Side-chain changes in a nanobody against a DUF1059 domain-containing protein

Target, a DUF1059 domain-containing protein: MKTFTCKEIMNGEGGCDEAFEAETAMDIAKQSATHFMNSTDEAHKPMREMMASSPSEEEQKKWWDWFNSEWDKKEEV

Starting nanobody, numbered sequentially along the chain: QLQLVESGGGLVQAGGSMRLSCAASRNIADYQMGWHRQAPGKQRELVAKILDTATIYADSVKGRFTISRDNTKNTVYLQMNSLKVEDTAVYYCAAFDYSDFEQYWGQGTQVTVSS

Predicted complex (target, then binder):
């Protein structure tokens, strides 16, 4: 079980203090995607706009590799 | 192994409406489902996506198009209203699987909006 905040996932681009807990990096990514898609405020606007675009497979893989690296560093709770 | 088959495309007059369907070969409840489109000579662009009940739309279709799904039929829909000539494109159904971080595509259906 590891915990990430929305701000940590947005990596300095905004976000909020909402926390996501999961046993896998994939579940954190899924929870955060739902969170961003449901958001309507300015703090989440950069991620909403990115999700409304069509990123290339290379861009998706780069983000996924980055997030897996962050997952590996995170301490268990 | 997930297969997606689009249907419902065709020719429509500007200002008209059309509903696209995407039949999936297996349960889609846990997938992020979406519609993309590609006009000739342009890059493929997102139209709409849905994950659980959360939705996102491209600015160009917001208020005119509605994505929905029926998990009991493994089917995703795109209701397109107030169609414009600019909406002419091949429309693709897409599914994103968070378990393997993979995107799956249908074969596409042509939508042509005439003035």
């Amino acid at each position: 079980m590891k915990t990430f905040t929305c701000k940590e996932i947005m990596n300095g681009e905004g976000g909020c203090d909402e926390a996501f807990e999961a046993e896998t990096a994939m579940d954190i990514a899924k929870q955060s995607a739902t969170h961003f898609m449901n958001s309507t405020d300015e703090a989440h606007k950069p991620m909403r706009e990115m999700m409304a675009s069509s990123p290339s497979e290379e861009e998706q893989k780069k983000w996924w590799d980055w997030f897996n690296s962050e997952w590996d560093k995170k301490e268990e709770v | 192994q997930l297969q997606l088959v689009e249907s419902g495309g065709g020719l429509v007059q500007a200002g008209g409406s059309m509903r696209l369907s995407c039949a999936a070969s297996r349960n889609i409840a846990d997938y992020q489902m979406g519609w993309h489109r590609q006009a000739p000579g342009k890059q493929r662009e997102l139209v709409a996506k849905i994950l659980d009940t959360a939705t996102i739309y491209a600015d160009s279709v917001k208020g005119r198009f509605t994505i929905s799904r029926d998990n009991t039929k493994n089917t995703v829909y795109l209701q397109m209203n107030s169609l414009k000539v600019e909406d002419t494109a091949v429309y693709y159904c897409a599914a994103f699987d968070y378990s393997d971080f993979e995107q799956y595509w249908g074969q596409g259906t042509q939508v042509t909006v005439s003035s």

Every structure and binding outcome described here is predicted by computation, and none has been measured.

Mutant 1. The binder's glutamine 103, in CDR3, is changed to aspartate. In the starting design, our first reference, this glutamine has no lasting contact with the target. Predicted binding is improved. Asp103 hydrogen-bonds to the target's Gln60, and the binder's Tyr98 gains packing against target Ala33. The shorter side chain probably places its carboxylate well to accept a hydrogen bond from the Gln60 amide. This mutant becomes the reference.

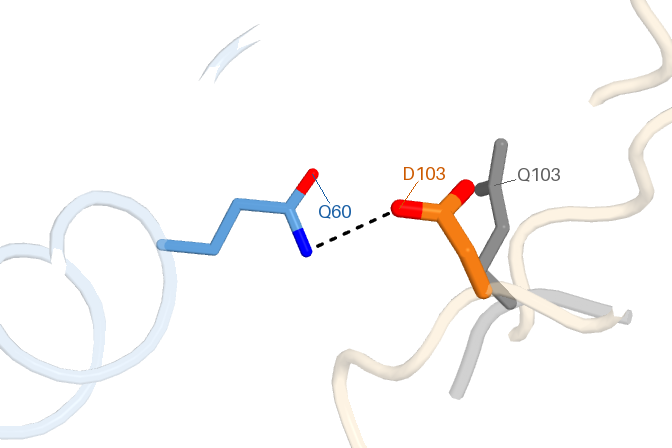
Glutamine 103 to aspartate beside target Gln60, with the old side chain in gray, the new one in orange and the target in blue. The close-ups each come from a single predicted structure, whose polar contacts are dashed; the discussion ignores those that don't recur across predictions.

Mutant 2. Tyrosine 98 in CDR3, which lies against the target's helical residues Met26, Ala29, Lys30 and Ala33, is changed to glutamine. Predicted affinity decreases sharply. No reliable bound arrangement emerges, so there are no new contacts to read. A flexible, polar amide is probably a poor substitute for a broad ring on this largely nonpolar patch.

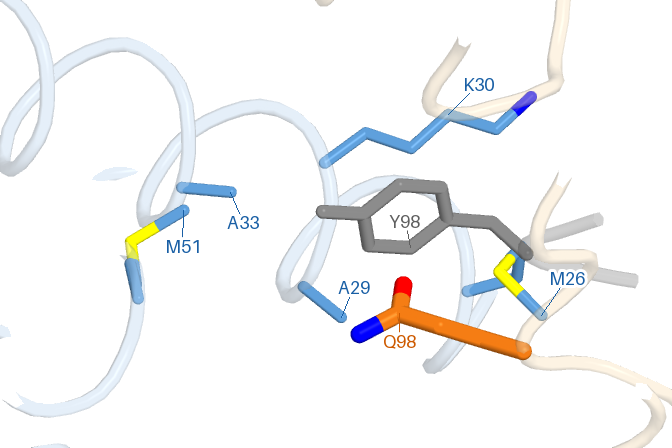
Tyrosine 98 to glutamine, with target Met26, Ala29, Lys30 and Ala33.

Mutant 3. In CDR2, isoleucine 56 is changed to histidine. The isoleucine rests on target Arg48, Met51 and Ala52. Predicted binding is greatly reduced, and the binder's placement becomes uncertain. The methionine and alanine likely suit a branched hydrocarbon better than a flat, polar imidazole. The reference keeps Ile56.

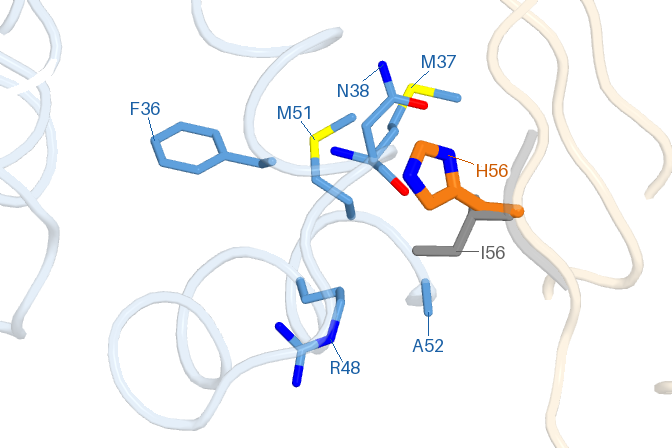
Isoleucine 56 to histidine, laid onto the reference pose near target Arg48, Met51 and Ala52.

Mutant 4. The binder's tyrosine 98, whose ring covers target Met26, Ala29, Lys30 and Ala33, is changed to alanine. The result is a large decrease in predicted affinity, with no dependable model of the complex. Alanine adds no polar group and simply removes the phenol ring. Read alongside mutant 2, this suggests that the lost packing surface is the main cost in both cases.

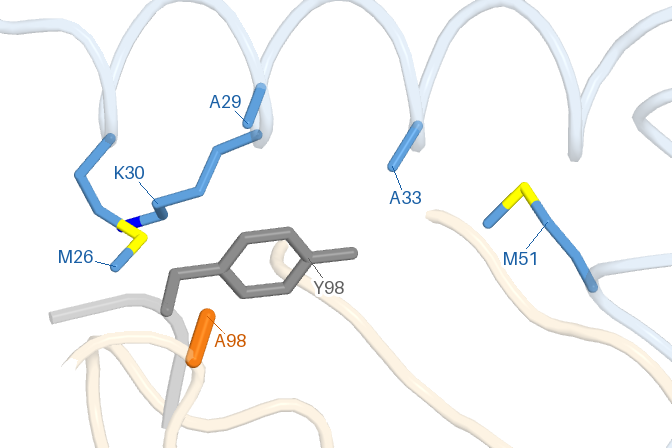
Tyrosine 98 to alanine, facing target Met26, Ala29, Lys30 and Ala33.

Mutant 5. Three binder changes come together: alanine 54 to arginine, isoleucine 56 to tyrosine and tyrosine 98 to phenylalanine. On the target, the alanine contacts Met37, the isoleucine contacts Arg48, Met51 and Ala52, and the tyrosine covers the patch from Met26 to Ala33. Predicted binding is much reduced, and the complex is poorly defined. The larger side chains at 54 and 56 may crowd the interface, but the effects cannot be separated here. None of the changes is kept.

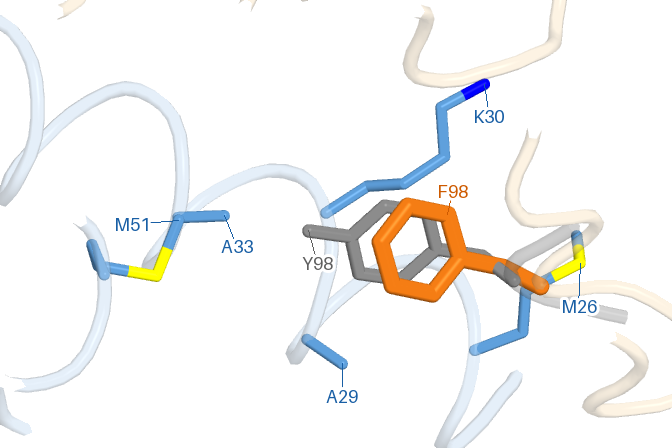
Tyrosine 98 to phenylalanine, laid onto the reference pose beside target Met26, Ala29, Lys30 and Ala33.

Mutant 6. This binder combines glutamine 32 to isoleucine in CDR1, threonine 55 to phenylalanine in CDR2 and tyrosine 98 to phenylalanine. The glutamine only grazes target Ala33, Met37 and Met51, the threonine grazes Met37, and the tyrosine sits on Met26, Ala29, Lys30 and Ala33. Predicted affinity increases. Phe98 keeps the tyrosine's partners, so the hydroxyl appears dispensable, while Ile32 and Phe55 make only marginal contact. Elsewhere, binder Leu51 gains packing on target Ala33 and Thr34, and binder Phe96 on target Gln60. A more hydrophobic face may settle closer to the helices, although no single change can take the credit. All three pass into the new reference.

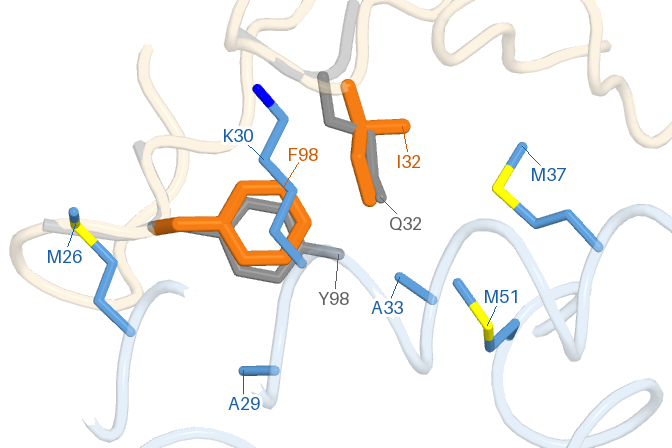
Tyrosine 98 to phenylalanine and glutamine 32 to isoleucine, with target Met26, Ala29, Lys30, Ala33, Met37 and Met51.

Mutant 7. The binder changes are aspartate 30 to valine in CDR1, with phenylalanine 98 to isoleucine and phenylalanine 101 to leucine in CDR3. Asp30 forms a salt bridge with target Lys30, and Phe98 covers the patch around that lysine. Phe101 packs against target Gln60, Trp63 and Trp64, with a backbone hydrogen bond to Gln60. Predicted binding is strongly reduced, leaving no trustworthy pose. Valine cannot form the salt bridge, and aliphatic side chains offer less flat surface than rings, so any of these changes could contribute.

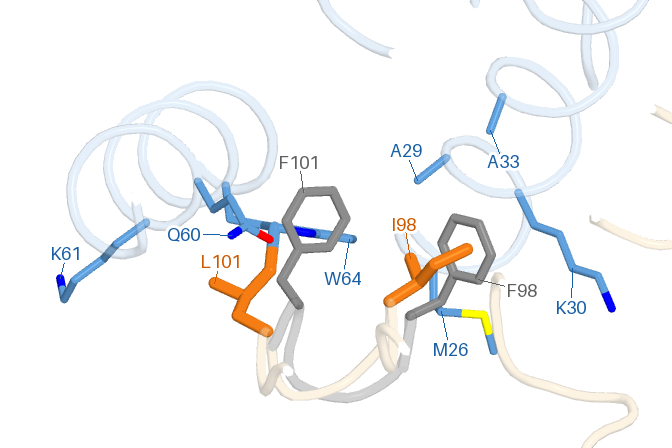
Phenylalanine 98 to isoleucine and phenylalanine 101 to leucine, with target Met26, Lys30, Gln60 and Trp64.

Mutant 8. Here the binder carries aspartate 30 to arginine, phenylalanine 98 to tyrosine and aspartate 103 to glutamine. In the reference, Asp30 pairs with target Lys30, Phe98 packs on the same helix, and Asp103 hydrogen-bonds to target Gln60. Predicted affinity decreases steeply, and the binder cannot be placed with confidence. Tyr98 and Gln103 were both accommodated in the starting design, which makes repulsion between Arg30 and the target's lysine a plausible cause. The two reversions may add to the loss.

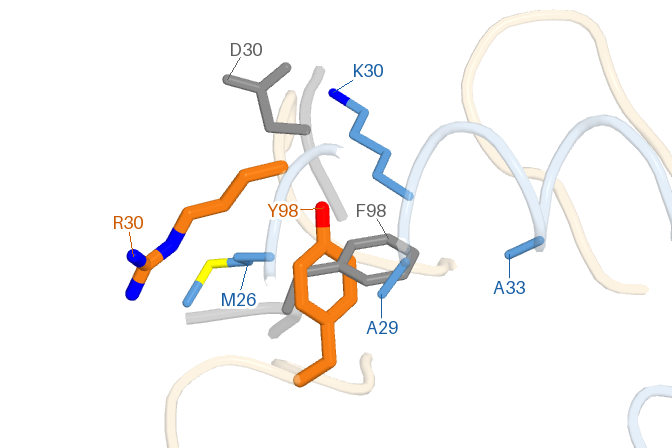
Phenylalanine 98 to tyrosine and aspartate 30 to arginine, near target Met26, Ala29, Lys30 and Ala33.

Mutant 9. Lysine 49 to leucine and aspartate 52 to histidine, both in CDR2, accompany phenylalanine 101 to tyrosine. Lys49 lies against target Met37 and hydrogen-bonds to the backbone of target Met51. Asp52 brushes target Thr34, and Phe101 contacts target Gln60, Trp63 and Trp64. Predicted binding is greatly reduced, with no clear docking arrangement. Leucine cannot donate the lysine's hydrogen bond, and an added hydroxyl may fit badly beside the tryptophans, but neither explanation is tested alone.

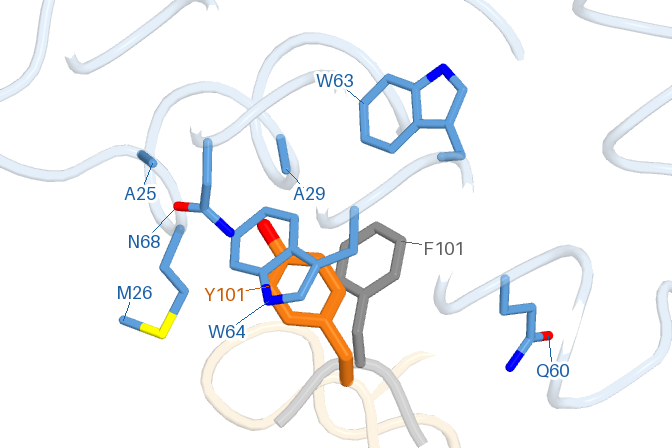
Phenylalanine 101 to tyrosine, laid onto the reference pose near target Ala29, Gln60, Trp63 and Trp64.

Mutant 10. The binder receives threonine 53 to valine, phenylalanine 55 to asparagine and phenylalanine 101 to histidine. Thr53 and Phe55 lightly touch target Asn38 and Met37 respectively, whereas Phe101 sits against target Gln60, Trp63 and Trp64. A large decrease in predicted affinity follows, and the model gives no reliable contacts. Since the other two positions are peripheral, the smaller, more polar ring at 101 is a reasonable suspect, though effects on the shape of CDR2 remain possible.

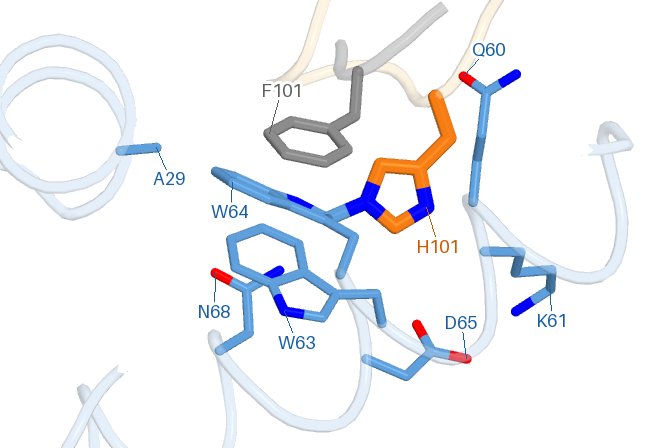
Phenylalanine 101 to histidine, with target Ala29, Gln60, Trp63 and Trp64.

Mutant 11. Leucine 51 in CDR2, which packs against target Ala33, Thr34 and Met37, is changed to histidine. Predicted binding is improved. His51 retains that packing and adds hydrogen bonds to target Thr34 and the backbone of target Lys30. Binder Asp52 and Ala54 now also pack on Thr34, and Asp52 hydrogen-bonds to it, although the backbone hydrogen bond between framework Leu46 and target Ser54 is lost. The imidazole seems to fill the leucine's space while satisfying polar groups that a hydrocarbon cannot. This mutant is now the reference.

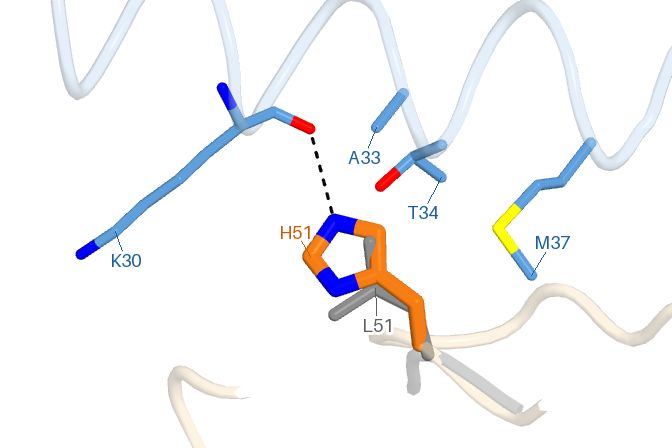
Leucine 51 to histidine, against target Lys30, Ala33, Thr34 and Met37.

Mutant 12. Histidine 51 to methionine, isoleucine 56 to tyrosine and phenylalanine 101 to aspartate are made together in the binder. His51 has the contacts just described, Ile56 rests on target Met37, Met51 and Ala52, and Phe101 meets target Ala29, Gln60, Trp63 and Trp64. Predicted affinity decreases greatly, and no convincing complex is found. There are several likely costs: methionine lacks the histidine's hydrogen-bonding nitrogens, tyrosine adds bulk, and aspartate puts a charge against a nonpolar surface.

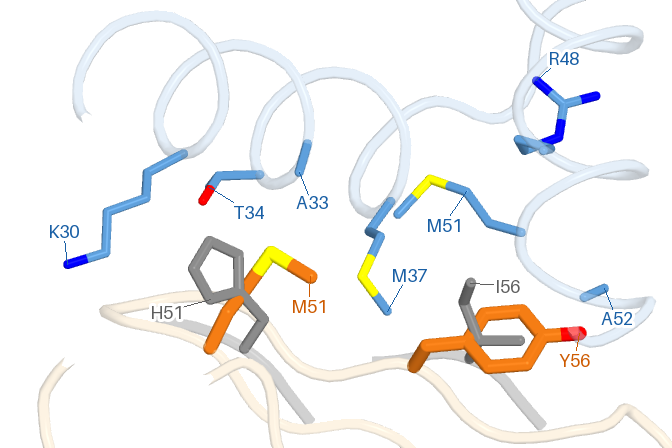
Histidine 51 to methionine and isoleucine 56 to tyrosine, with target Lys30, Thr34, Met37, Met51 and Ala52.

Mutant 13. Threonine 53 in CDR2, which only skims target Thr34 and Asn38, is changed to leucine. Predicted binding is reduced. Leu53 still brushes Asn38, but its binder neighbours Asp52 and Ala54 lose their packing on target Thr34. The effect therefore looks indirect: threonine may support a loop shape that holds those neighbours against the helix.

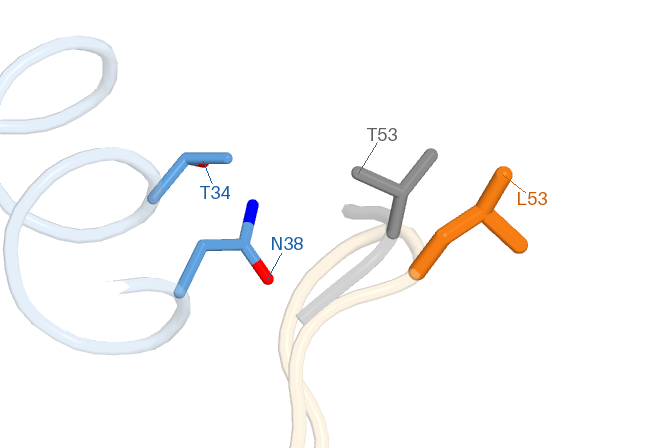
Threonine 53 to leucine, near target Thr34 and Asn38.

Mutant 14. The binder's lysine 49, hydrogen-bonded to the backbone of target Met51, is changed to tryptophan. Predicted affinity decreases sharply, and the bound position is left in doubt. A slender, flexible lysine can bring its amino group to a backbone carbonyl. The rigid indole probably cannot reproduce that geometry and may be too bulky for the space.

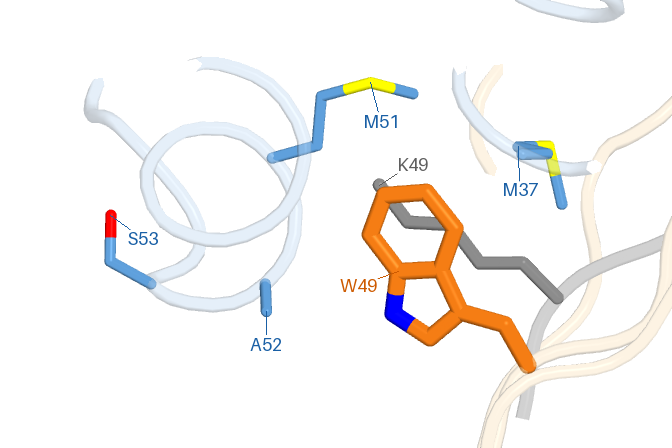
Lysine 49 to tryptophan, beside target Met37, Met51, Ala52 and Ser53.

Mutant 15. The binder's threonine 53, in light contact with target Thr34 and Asn38, is changed to glutamine. This decreases predicted affinity. Gln53 just reaches Asn38, and binder Asp52 and Ala54 again stop packing on target Thr34. Because a polar and a nonpolar replacement give the same pattern, the threonine's small, beta-branched shape probably matters more than polarity alone. Thr53 stays.

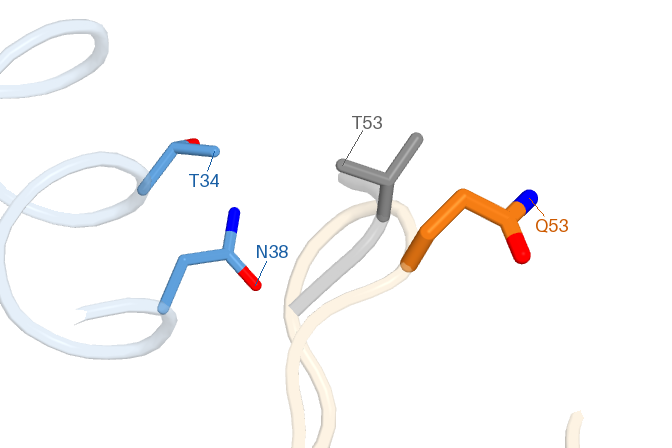
Threonine 53 to glutamine, near target Thr34 and Asn38.

Mutant 16. Isoleucine 56 of the binder, seated on target Met37, Met51 and Ala52, is changed to proline. Predicted binding is severely reduced, with no well-defined interface to inspect. Proline is nonpolar, but it has less reach, lacks a backbone NH and restricts the chain. It may both give up packing and distort this end of CDR2.

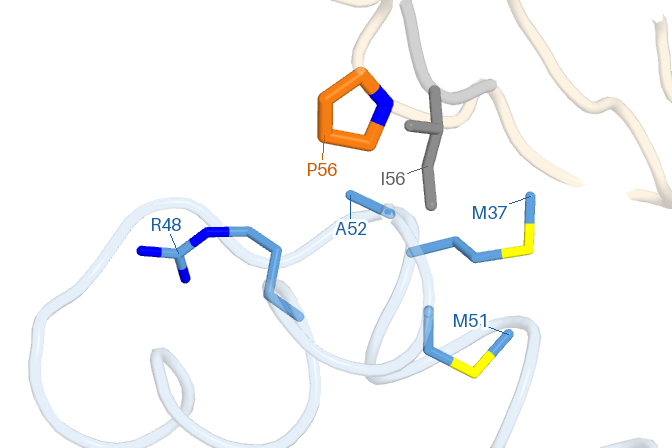
Isoleucine 56 to proline, laid onto the reference pose near target Met37, Arg48, Met51 and Ala52.

Mutant 17. The binder changes are phenylalanine 55 to leucine, isoleucine 56 to leucine and phenylalanine 101 to aspartate. Phe55 grazes target Met37, Ile56 packs on target Met37, Met51 and Ala52, and Phe101 lies against target Ala29, Gln60, Trp63 and Trp64. There is a large decrease in predicted affinity, and the pose is unreliable. As in mutant 12, trading a ring for a carboxylate beside the tryptophans is a likely cause. We cannot tell whether either leucine would be tolerated alone.

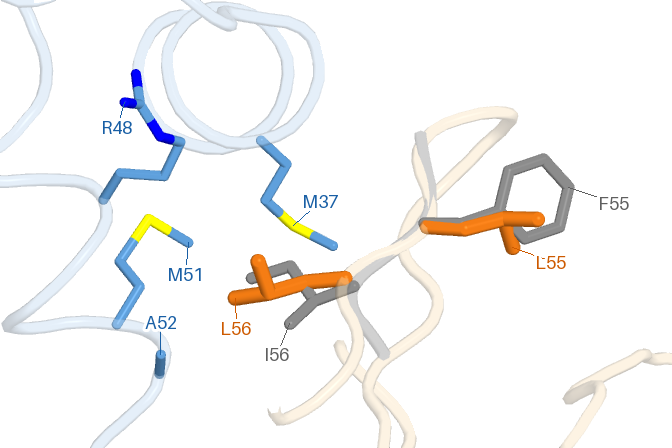
Isoleucine 56 to leucine and phenylalanine 55 to leucine, with target Met37, Arg48, Met51 and Ala52.

Mutant 18. This binder combines histidine 51 to leucine, alanine 54 to arginine and phenylalanine 98 to tyrosine. His51 hydrogen-bonds to the target's Thr34 and Lys30 backbone, Ala54 fits against target Thr34 and Met37, and Phe98 covers target Met26, Ala29, Lys30 and Ala33. Predicted binding is much reduced, and no credible arrangement results. Earlier references accommodated both Leu51 and Tyr98, so crowding by Arg54, also present in mutant 5, is plausible, though that change is never made alone.

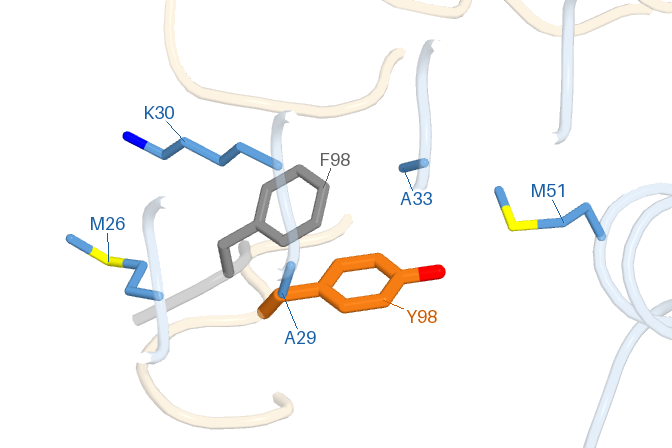
Phenylalanine 98 to tyrosine, laid onto the reference pose beside target Met26, Ala29, Lys30 and Ala33.

The best design overall is mutant 11. It carries glutamine 32 to isoleucine, leucine 51 to histidine, threonine 55 to phenylalanine, tyrosine 98 to phenylalanine and glutamine 103 to aspartate. Its predicted binding is greatly improved over the start, and its interface is modelled with confidence.

Its sequence: QLQLVESGGGLVQAGGSMRLSCAASRNIADYIMGWHRQAPGKQRELVAKIHDTAFIYADSVKGRFTISRDNTKNTVYLQMNSLKVEDTAVYYCAAFDFSDFEDYWGQGTQVTVSS

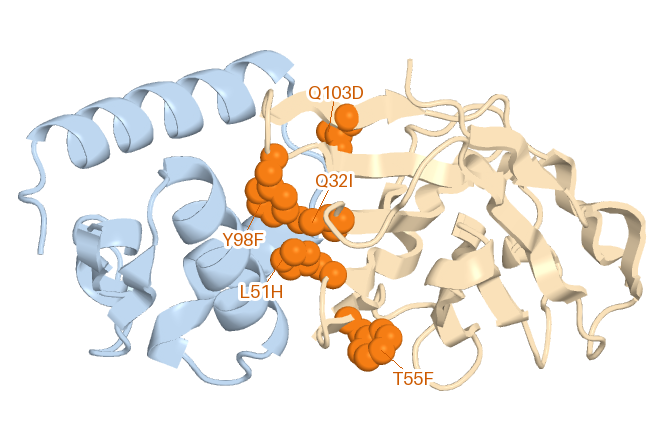
The whole final complex, with the target in pale blue, the binder in pale orange and the side chains that differ from the start as orange spheres.

Against this target, the predictions favor a binder that covers the nonpolar faces of the helices and pairs with nearby polar groups. In CDR3 they favor an aromatic ring at 98, over target Met26, Ala29, Lys30 and Ala33. They also favor keeping phenylalanine at 101 against target Gln60, Trp63 and Trp64, although it is only ever replaced alongside other changes. In CDR2 they favor isoleucine at 56 for target Met37, Met51 and Ala52, and histidine at 51, which both packs and hydrogen-bonds around target Thr34. Compact residues at 53 and 54, threonine and alanine, appear to help the loop lie close.

The favored polar contacts are binder Asp103 to target Gln60, binder Lys49 to the backbone of target Met51 and, on less direct evidence, binder Asp30 to target Lys30. Binder Glu102 remains near the like charge of target Glu57, a possible repulsion that is untested.

The predictions most clearly disfavor removing the ring at binder position 98, histidine or proline at 56 and tryptophan at 49, with a milder penalty for leucine or glutamine at 53. Arginine at 30 or 54, tyrosine at 56 and aspartate at 101 also look unfavorable, but that inference rests on combined changes.